# Side-chain recognition between an antibody Fv and ribosomal protein bL21

The target was bacterial large ribosomal subunit protein bL21: MEKKAVIKTGGKQYLVEPGALLTIEKLDGSETMEEGGSISFDEVLMVLDGDEPKVGTPTVEGASVSATFLGNGRNKKVETLKYKSKSNYQKRYGHKQPHSKVRIEAIK

The starting Fv comprised these heavy and light variable domains: VH: QITLKESGPTLVKPTQTLTLTCTFSGFSLALNKGNSSWIRQPPGKALEWLALILANGKGLNNPSLKSRLTVTKDTSKNQVVLTMTNMDPVDTATYYCARDGSRFHLQYWGQGTLVTVSS VL: DIQMTQSPSSLSTSVGDRVTITCRASQGIDDFLAWYQQKPGKAPKLLIYEADNLQSGVASRFSGSGSGTDFTFTISSLQPEDVATYFCQQEQLPPWTFGQGTKLEIK

Co-folded model of the target and the binder:
């Protein structure tokens, strides 16, 4: 019966629960953030706590999700599976998007 | 250099409560973030994650063990404690404490302690 | 719970051979996968984290790759001290599950 939430960060939405590890859009200002630093996600769109979901309009007032910053910027590997010719390669070619990794600590 | 050591009984009877203590050396639980886990390994079988205590003191338990597990942190003694109720012979295993570093992987492990559950 | 399936369950090969062990997750886990080595009577030792990052102090003959559901662990040239059981573990969602292990022996 794990409490869950939907957060919005970096223009994307993520379903989270305590203990989960996420790769998310790179956090603004994270270049100066230390690994192990605390993060709060205040744009919470939904909280799922077993019974009835709390749905935001657009955010759930007073809700937040705390997380631990684990680092930035791992470049993604070039996709290694060979499905077709070069036309599919253009979707996942060698340029990687910046990312942040976090561990979800609590849904408040 | 960080070390972890499990201590507690090596033989318990069915229905008894097991209490295991993980003691940290070279590291202060009070001053450092990170999470501690308890993992067990029945003889010849896969590792099974049991529980984790988050830096903020909140415990997360493996749902398959329901409410049999309690994990607590005593920063004054530099210890993490696992309590497991209603022990059964199938719970016979080596019990490990482990800790992540600044990352999510289990970098530090204790030596483990074998707990036998038998009449 | 996310099931982790390793293949093969055991492997016997020669010193100097390339060893490949695979791990498949029952759902996508991004790159949140670790590989451990465990020798008899000892605790697991972390070798690879986040699918392809070598842990500090671990020999360069060990490597990992993969993302999503399919992951590979490789020993480029088997050494006598590599006789052990190897486990994968997913770390994305609780409960953090382990593969059943691959026992590696030398012929």
């Amino acid at each position: 019966m794990e409490k869950k939430a939907v957060i919005k960060t970096g223009g994307k939405q993520y379903l989270v629960e305590p203990g989960a590890l996420l790769t998310i859009e790179k956090l603004d200002g994270s270049e100066t953030m230390e690994e192990g630093g605390s993060i709060s996600f205040d744009e919470v769109l939904m909280v799922l706590d077993g019974d009835e979901p709390k749905v935001g309009t657009p955010t759930v007032e007073g809700a937040s999700v705390s997380a631990t910053f684990l680092g930035n910027g791992r470049n993604k590997k070039v996709e290694t599976l060979k499905y077709k010719s070069k036309s599919n390669y253009q979707k996942r070619y060698g340029h990687k998007q910046p990312h942040s990794k976090v561990r979800i600590e609590a849904i408040k | 250099q960080i070390t972890l050591k499990e201590s507690g009984p090596t033989l318990v009877k069915p229905t008894q409560t097991l209490t295991l203590t993980c003691t940290f050396s070279g590291f202060s639980l009070a001053l450092n973030k990170g999470n501690s886990s308890w993992i067990r390994q029945p003889p010849g079988k896969a590792l099974e994650w049991l529980a984790l205590i988050l830096a903020n003191g909140k415990g997360l338990n493996n749902p398959s063990l329901k409410s049999r597990l309690t994990v607590t942190k005593d920063t004054s003694k530099n210890q993490v404690v696992l309590t497991m109720t209603n022990m059964d012979p199938v719970d016979t295993a080596t019990y490990y404490c482990a800790r992540d570093g600044s990352r999510f992987h289990l970098q530090y492990w204790g030596q483990g302690t074998l707990v036998t559950v038998s009449s | 719970d996310i099931q982790m399936t390793q293949s093969p369950s055991s492997l016997s090969t020669s010193v100097g051979d390339r060893v490949t062990i695979t791990c498949r997750a029952s759902q996508g886990i991004d790159d949140f996968l670790a590989w451990y080595q465990q020798k008899p009577g000892k605790a697991p030792k972390l070798l690879i984290y986040e699918a392809d990052n070598l842990q500090s102090g671990v020999a360069s003959r060990f490597s990992g790759s993969g993302s999503g559901t399919d992951f590979t662990f490789t020993i480029s040239s088997l050494q006598p001290e590599d006789v052990a059981t190897y486990f994968c573990q997913q770390e994305q969602l609780p409960p953090w599950t382990f593969g059943q292990g691959t026992k590696l022996e030398i012929k």

The site lay mainly on β-strands. It combined the target's nonpolar Leu21, Leu22 and Leu70 with basic Lys101 and Arg103 and acidic Glu35 and Glu105. Antibody residues are labelled heavy or light, and numbering is sequential along each chain. All structures and effects on binding came from a structure prediction model, and none from a laboratory measurement.

## 1. Light Asp31

With asparagine in place of light Asp31, the mutant was a poorer predicted binder. This CDR-L1 aspartate had formed salt bridges with target Arg74, Lys76 and Lys101. Asparagine is similar in shape but neutral. The mutant could not be placed reliably on the target, so it remained unclear whether the lost charge was responsible.

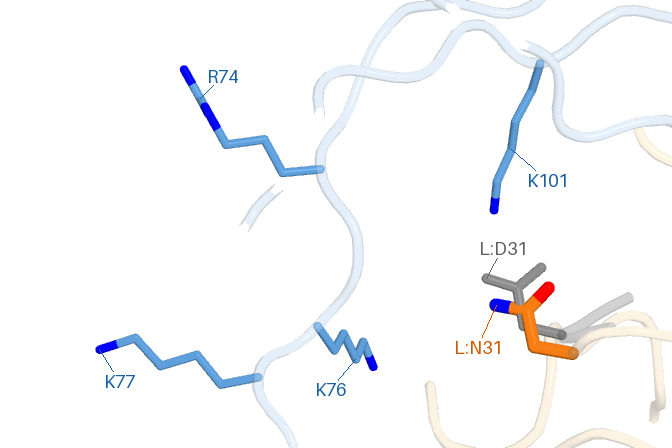
Asparagine (orange) in place of light Asp31 (gray), with target Arg74, Lys76, Lys77 and Lys101 (blue). The close-ups each come from a single predicted structure, whose polar contacts are dashed; a bond that most other predictions lack is treated as absent in the text.

## 2. Light Trp96

Leucine in place of light Trp96 greatly reduced predicted binding. The CDR-L3 tryptophan had rested on target Gly19, and the mutant had no dependable binding orientation. Glycine leaves the backbone open to a broad, flat ring, which the smaller, branched leucine probably could not imitate.

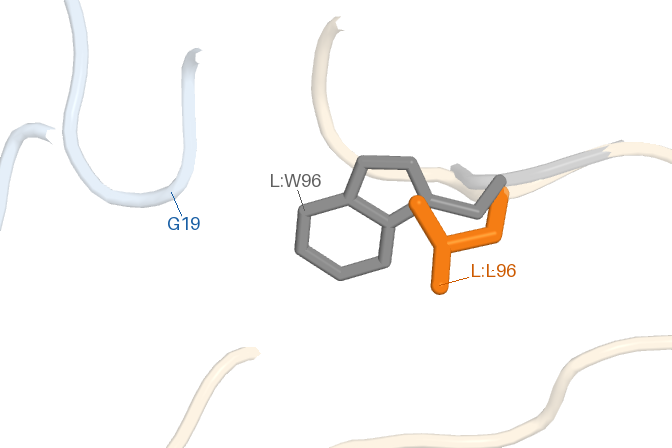
Leucine in place of light Trp96, overlaid on the parent's pose, with target Gly19.

## 3. Light Asp31 and Asp52

Serine in place of light Asp31, together with leucine in place of light Asp52, left predicted binding essentially unchanged. Both aspartates lost their salt bridges, including that from light Asp52 in CDR-L2 to target Arg74. Serine only grazed target Lys101, leucine found no consistent partner, and heavy Ser102 lost its hydrogen bond to target Glu35. The bridges thus appeared dispensable, although the pair was not retained.

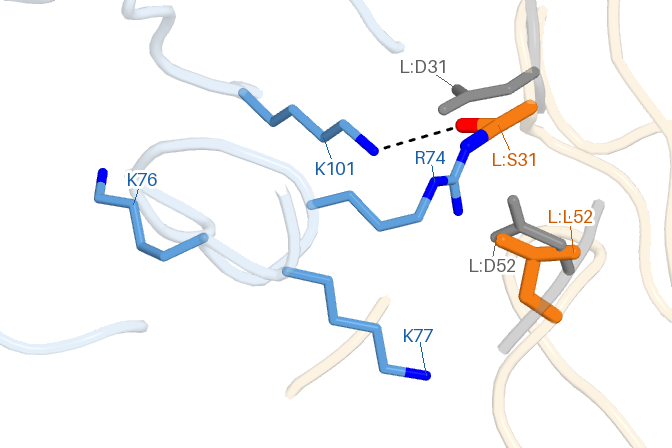
Serine and leucine in place of light Asp31 and Asp52, with target Arg74, Lys76, Lys77 and Lys101.

## 4. Light Gln92

The mutant with leucine in place of light Gln92 ranked far lower. The backbone of this CDR-L3 residue had been hydrogen-bonded to that of target Leu21, and no convincing complex emerged after the substitution. Leucine has the same backbone groups, so that bond alone did not explain the result. Glutamine may have supported the loop's shape.

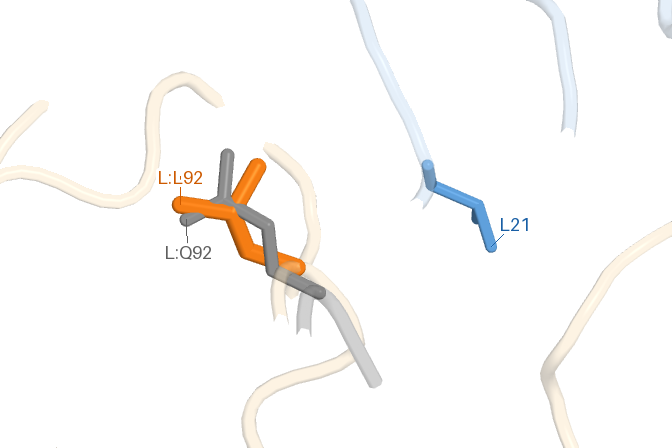
Leucine in place of light Gln92, with target Leu21.

## 5. Heavy Lys33 and light Phe32

Phenylalanine in place of heavy Lys33 and glutamate in place of light Phe32 sharply decreased predicted affinity. The CDR-H1 lysine had donated hydrogen bonds to target Ser38 and the Gly36 backbone, while the CDR-L1 ring had covered target Leu21, Leu22 and Lys101. The mutant's placement was uncertain. Either losing the donor or bringing a charge to a nonpolar patch could have been responsible.

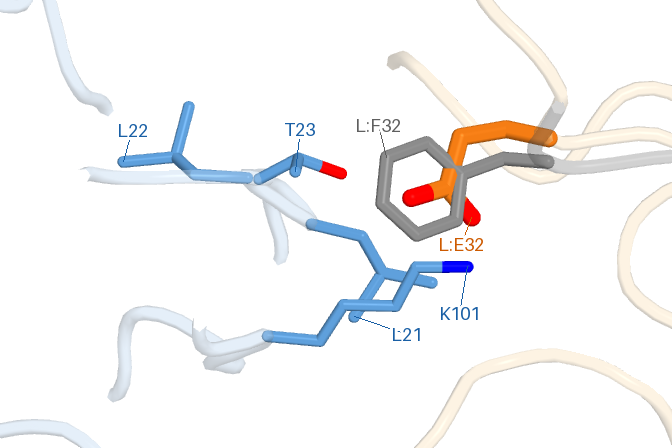
Glutamate in place of light Phe32, overlaid on the parent's pose, with target Leu21, Leu22, Thr23 and Lys101.

## 6. Light Glu91

Glutamine in place of light Glu91 improved predicted binding, and this mutant became the parent sequence. Both side chains only brushed target Leu21 from CDR-L3. Elsewhere, heavy Phe104 gained packing against target Leu70 and light Pro94 against target Gly19, while heavy Ser102 lost its bond to target Glu35. A neutral amide was probably easier to accommodate beside leucine than a carboxylate, which is costly to strip of water.

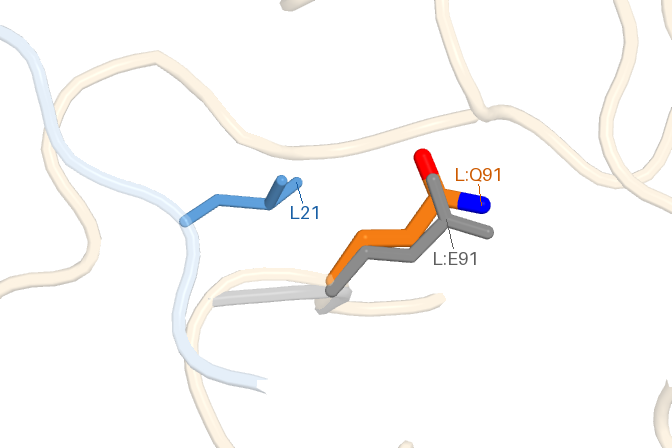
Glutamine in place of light Glu91, with target Leu21.

## 7. Heavy Asp100 and light Pro94

With glutamate in place of heavy Asp100 and threonine in place of light Pro94, the mutant ranked higher, and both substitutions entered the parent sequence. The CDR-H3 acid kept its salt bridge to target Arg103, perhaps with a more comfortable reach. Proline's packing against target Gly19 gave way to a marginal threonine contact with target Pro18, and heavy Arg103 gained a backbone hydrogen bond to target Glu35. Neither substitution could be credited alone.

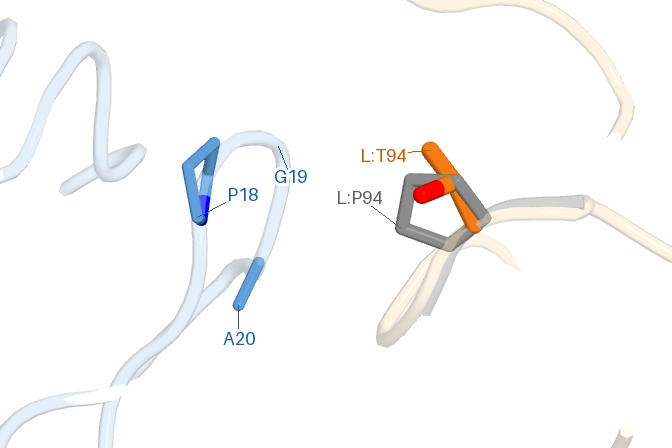
Threonine in place of light Pro94, with target Pro18, Gly19 and Ala20.

## 8. Light Phe32 and Gln92

Arginine in place of light Phe32, combined with phenylalanine in place of light Gln92, gave a much poorer predicted binder. Both original residues had engaged target Leu21, one by packing and one through its backbone, and the mutant had no well-defined position on the target. The effects were inseparable, but agreed with mutants 4 and 5 in suggesting a demanding surface around that leucine.

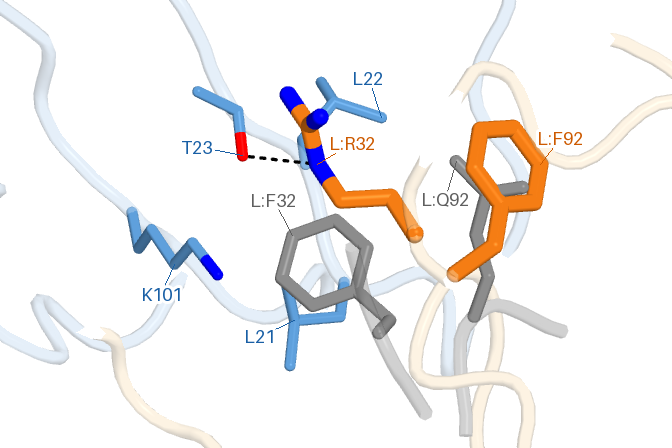
Arginine and phenylalanine in place of light Phe32 and Gln92, with target Leu21, Leu22, Thr23 and Lys101.

## 9. Heavy Phe104 and light Asn53

Tyrosine in place of heavy Phe104 and serine in place of light Asn53 made little difference to predicted affinity, and the parent sequence was kept. The CDR-H3 phenylalanine had lain against target Glu35, Leu70 and Arg103, whereas tyrosine lay against target Leu21 and Leu70. Serine gave up a faint contact with target Arg74. Either aromatic ring seemed able to cover the nonpolar surface.

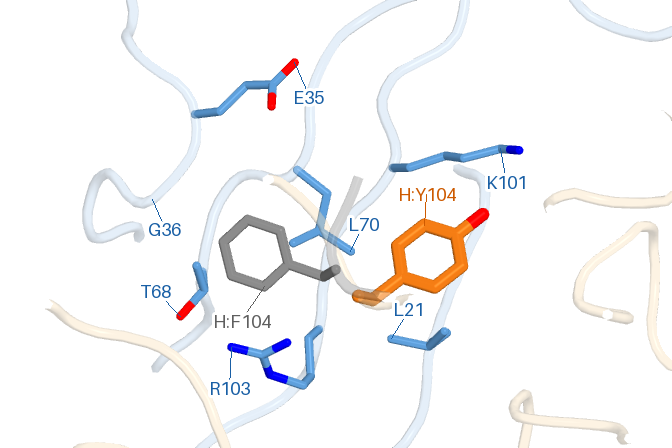
Tyrosine in place of heavy Phe104, with target residues including Leu21, Glu35, Leu70 and Arg103.

## 10. Light Asn53

On its own, serine in place of light Asn53 ranked about level with the parent sequence and was not adopted. The CDR-L2 asparagine had scarcely reached target Arg74, and serine made no lasting contact. This position evidently contributed little, which suggested that the tyrosine of mutant 9 was also roughly neutral.

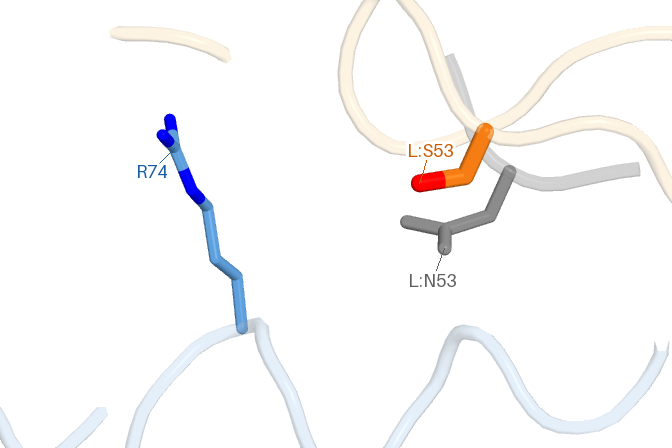
Serine in place of light Asn53, with target Arg74.

## 11. Heavy Asn56

With histidine in place of heavy Asn56, predicted binding was about the same, and the parent sequence stood. The CDR-H2 asparagine had skimmed target Glu105 and Ala106, and histidine skimmed only the former. A backbone hydrogen bond from heavy Ala55 to target Glu105 disappeared at no apparent cost.

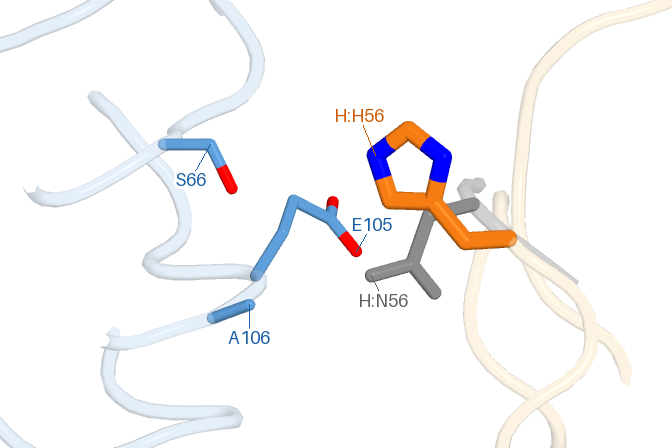
Histidine in place of heavy Asn56, with target Ser66, Glu105 and Ala106.

## 12. Heavy Asn35

Arginine in place of heavy Asn35 left predicted affinity largely unchanged and was not carried forward. The CDR-H1 asparagine had lightly touched target Arg103. Arginine packed against that residue and formed a salt bridge with target Glu105, but brought two positive charges together, so attraction and repulsion may have cancelled. Heavy Arg103 also exchanged its backbone bond to target Glu35 for a salt bridge.

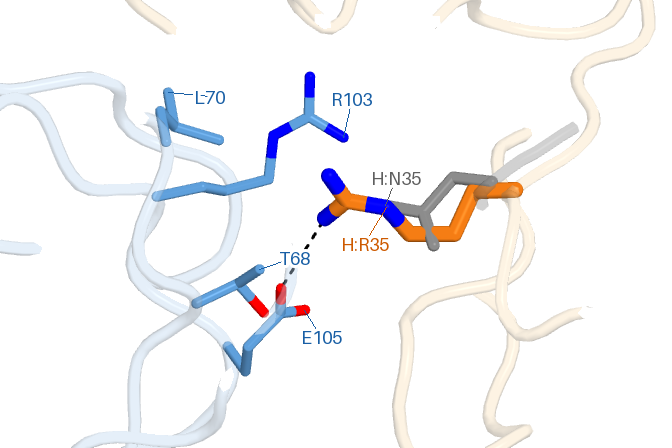
Arginine in place of heavy Asn35, with target Thr68, Leu70, Arg103 and Glu105.

## 13. Heavy Leu54

Isoleucine in place of heavy Leu54 reduced predicted binding. The CDR-H2 leucine had made glancing contacts with target Gly19, Arg103, Ile104 and Glu105. Isoleucine kept only the last, and heavy Ala55 lost its backbone bond to target Glu105. Because mutant 11 had shed that bond harmlessly, the likelier cause was a poorer fit from branching nearer the backbone.

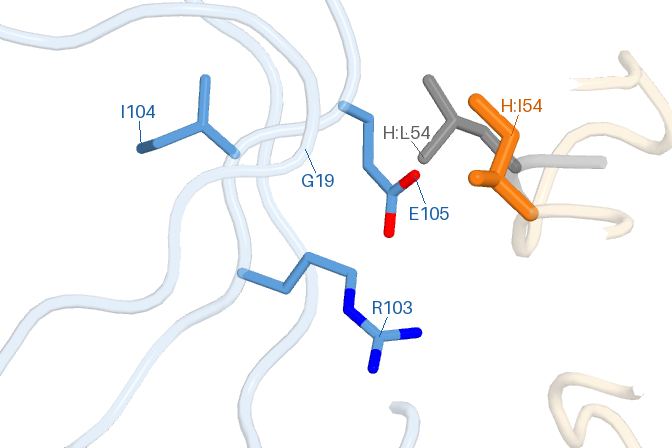
Isoleucine in place of heavy Leu54, with target Gly19, Arg103, Ile104 and Glu105.

## 14. Light Asp52 and Leu93

The mutant carrying glutamine in place of light Asp52 and histidine in place of light Leu93 ranked lower. The first substitution merely traded a slight contact with target Lys76 for others with Asn75 and Lys77. The second replaced CDR-L3 packing against target Glu17 and Ala20 with a hydrogen bond to Glu17, and light Gln92 gained a bond to the target Leu21 backbone. Lost packing plausibly outweighed the new bonds, although neither substitution was tested alone.

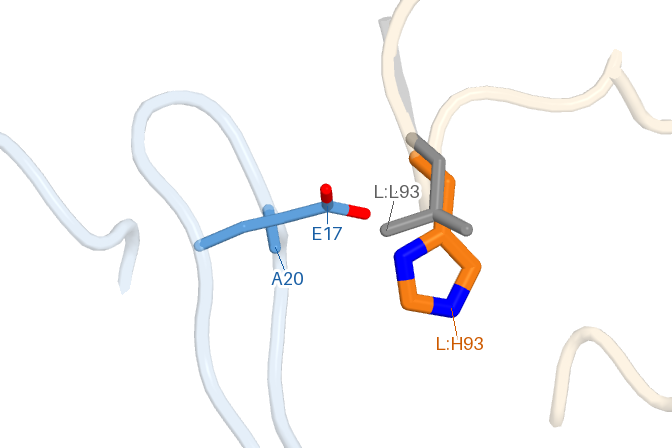
Histidine in place of light Leu93, with target Glu17 and Ala20.

## 15. Light Glu50 and Asn53

Glutamine in place of light Glu50 and glutamate in place of light Asn53 had no clear effect on predicted binding, and neither was kept. Light Glu50 had packed against and formed a salt bridge with target Lys101, which glutamine hardly reached. The new glutamate had no regular partner, and the backbone bonds from heavy Ala55 and Arg103 to the target were lost. The bridge seemed expendable, possibly because CDR-L2 kept its net charge.

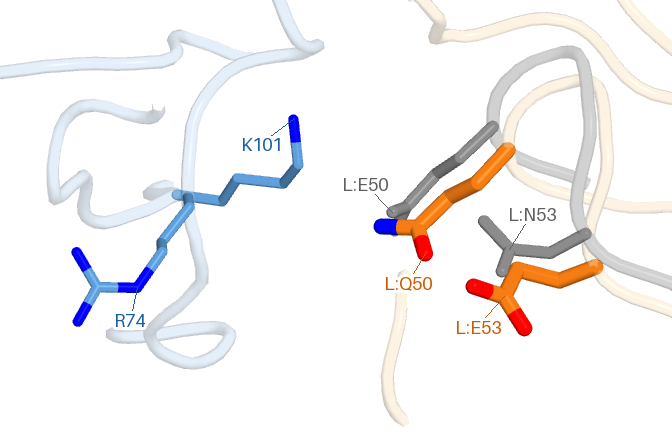
Glutamine and glutamate in place of light Glu50 and Asn53, with target Arg74 and Lys101.

## 16. Heavy Asn35

Alanine in place of heavy Asn35 increased predicted affinity and joined the parent sequence. Like asparagine, it made only slight contact with target Arg103. Nearby, heavy Lys33 gained a hydrogen bond to target Ser38 and packing against Thr68, and heavy Leu54 settled on target Gly19, although heavy Ala55 lost its backbone bond. The smaller side chain may have let its neighbours sit closer to the target.

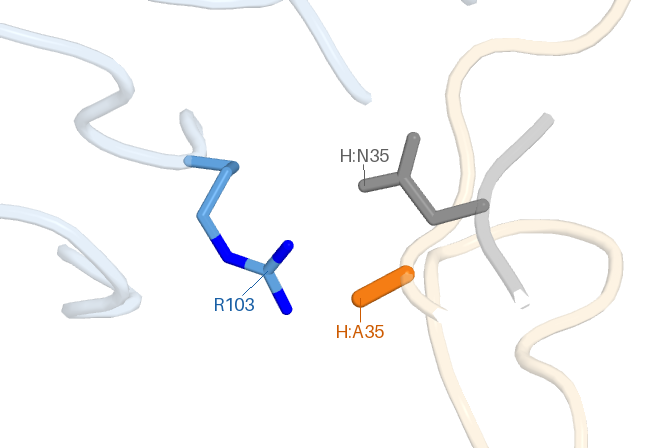
Alanine in place of heavy Asn35, with target Arg103.

## 17. Heavy Glu100

Proline in place of heavy Glu100 produced a poorer predicted binder. The salt bridge to target Arg103 vanished, and proline made no persistent contact. Heavy Lys33 exchanged its hydrogen bonds to target Gly36 and Ser38 and its packing on Thr68 for packing on Gly36 and a backbone bond to target Arg103, against which heavy Ala35 now rested. Both the lost charge and proline's backbone constraint may have contributed.

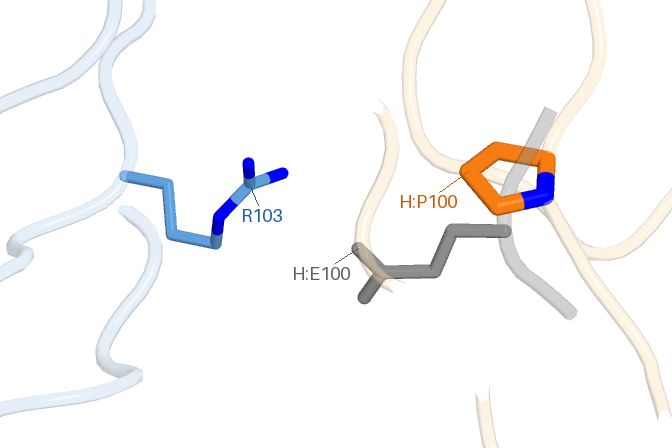
Proline in place of heavy Glu100, with target Arg103.

## The resulting interface

Mutant 16 was the best overall and a far better predicted binder than the starting Fv, with a confidently modelled interface. It carried heavy Ala35 and Glu100 with light Gln91 and Thr94.

Its sequence was: VH: QITLKESGPTLVKPTQTLTLTCTFSGFSLALNKGASSWIRQPPGKALEWLALILANGKGLNNPSLKSRLTVTKDTSKNQVVLTMTNMDPVDTATYYCAREGSRFHLQYWGQGTLVTVSS VL: DIQMTQSPSSLSTSVGDRVTITCRASQGIDDFLAWYQQKPGKAPKLLIYEADNLQSGVASRFSGSGSGTDFTFTISSLQPEDVATYFCQQQQLTPWTFGQGTKLEIK

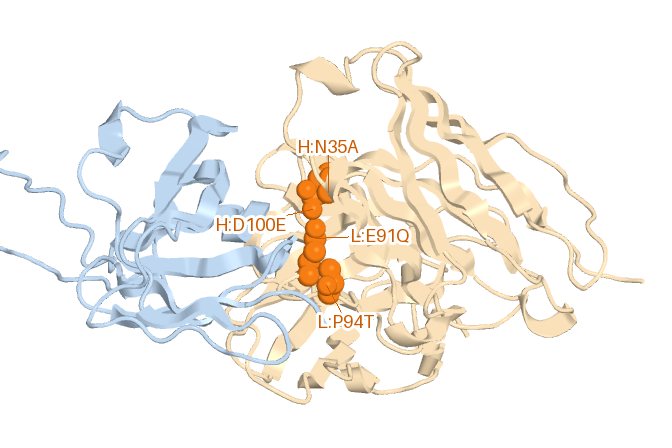
The final complex, with the target pale blue, the Fv pale orange and side chains that differ from the start as orange spheres.

The predictions favored close, uncharged coverage of the target from Gly19 to Leu22. That meant a broad ring at light 96, glutamine at light 91 and 92 and, judging only from double mutants, phenylalanine at light 32 and leucine at light 93. Around target Leu70 and Arg103, they favored an acid at heavy 100, a small alanine at heavy 35 and leucine at heavy 54, and accepted either phenylalanine or tyrosine at heavy 104. Heavy Lys33 supplied hydrogen bonds to target Gly36 and Ser38, though its contribution was never isolated.

By the same predictions, the features to avoid were charge at light 32 or 91, a nonpolar side chain at light 92, leucine at light 96, isoleucine at heavy 54 and proline at heavy 100. The light-chain salt bridges were more negotiable, although asparagine at light 31 was disfavored. Overall, shape and packing appeared to matter more to predicted binding than additional polar contacts.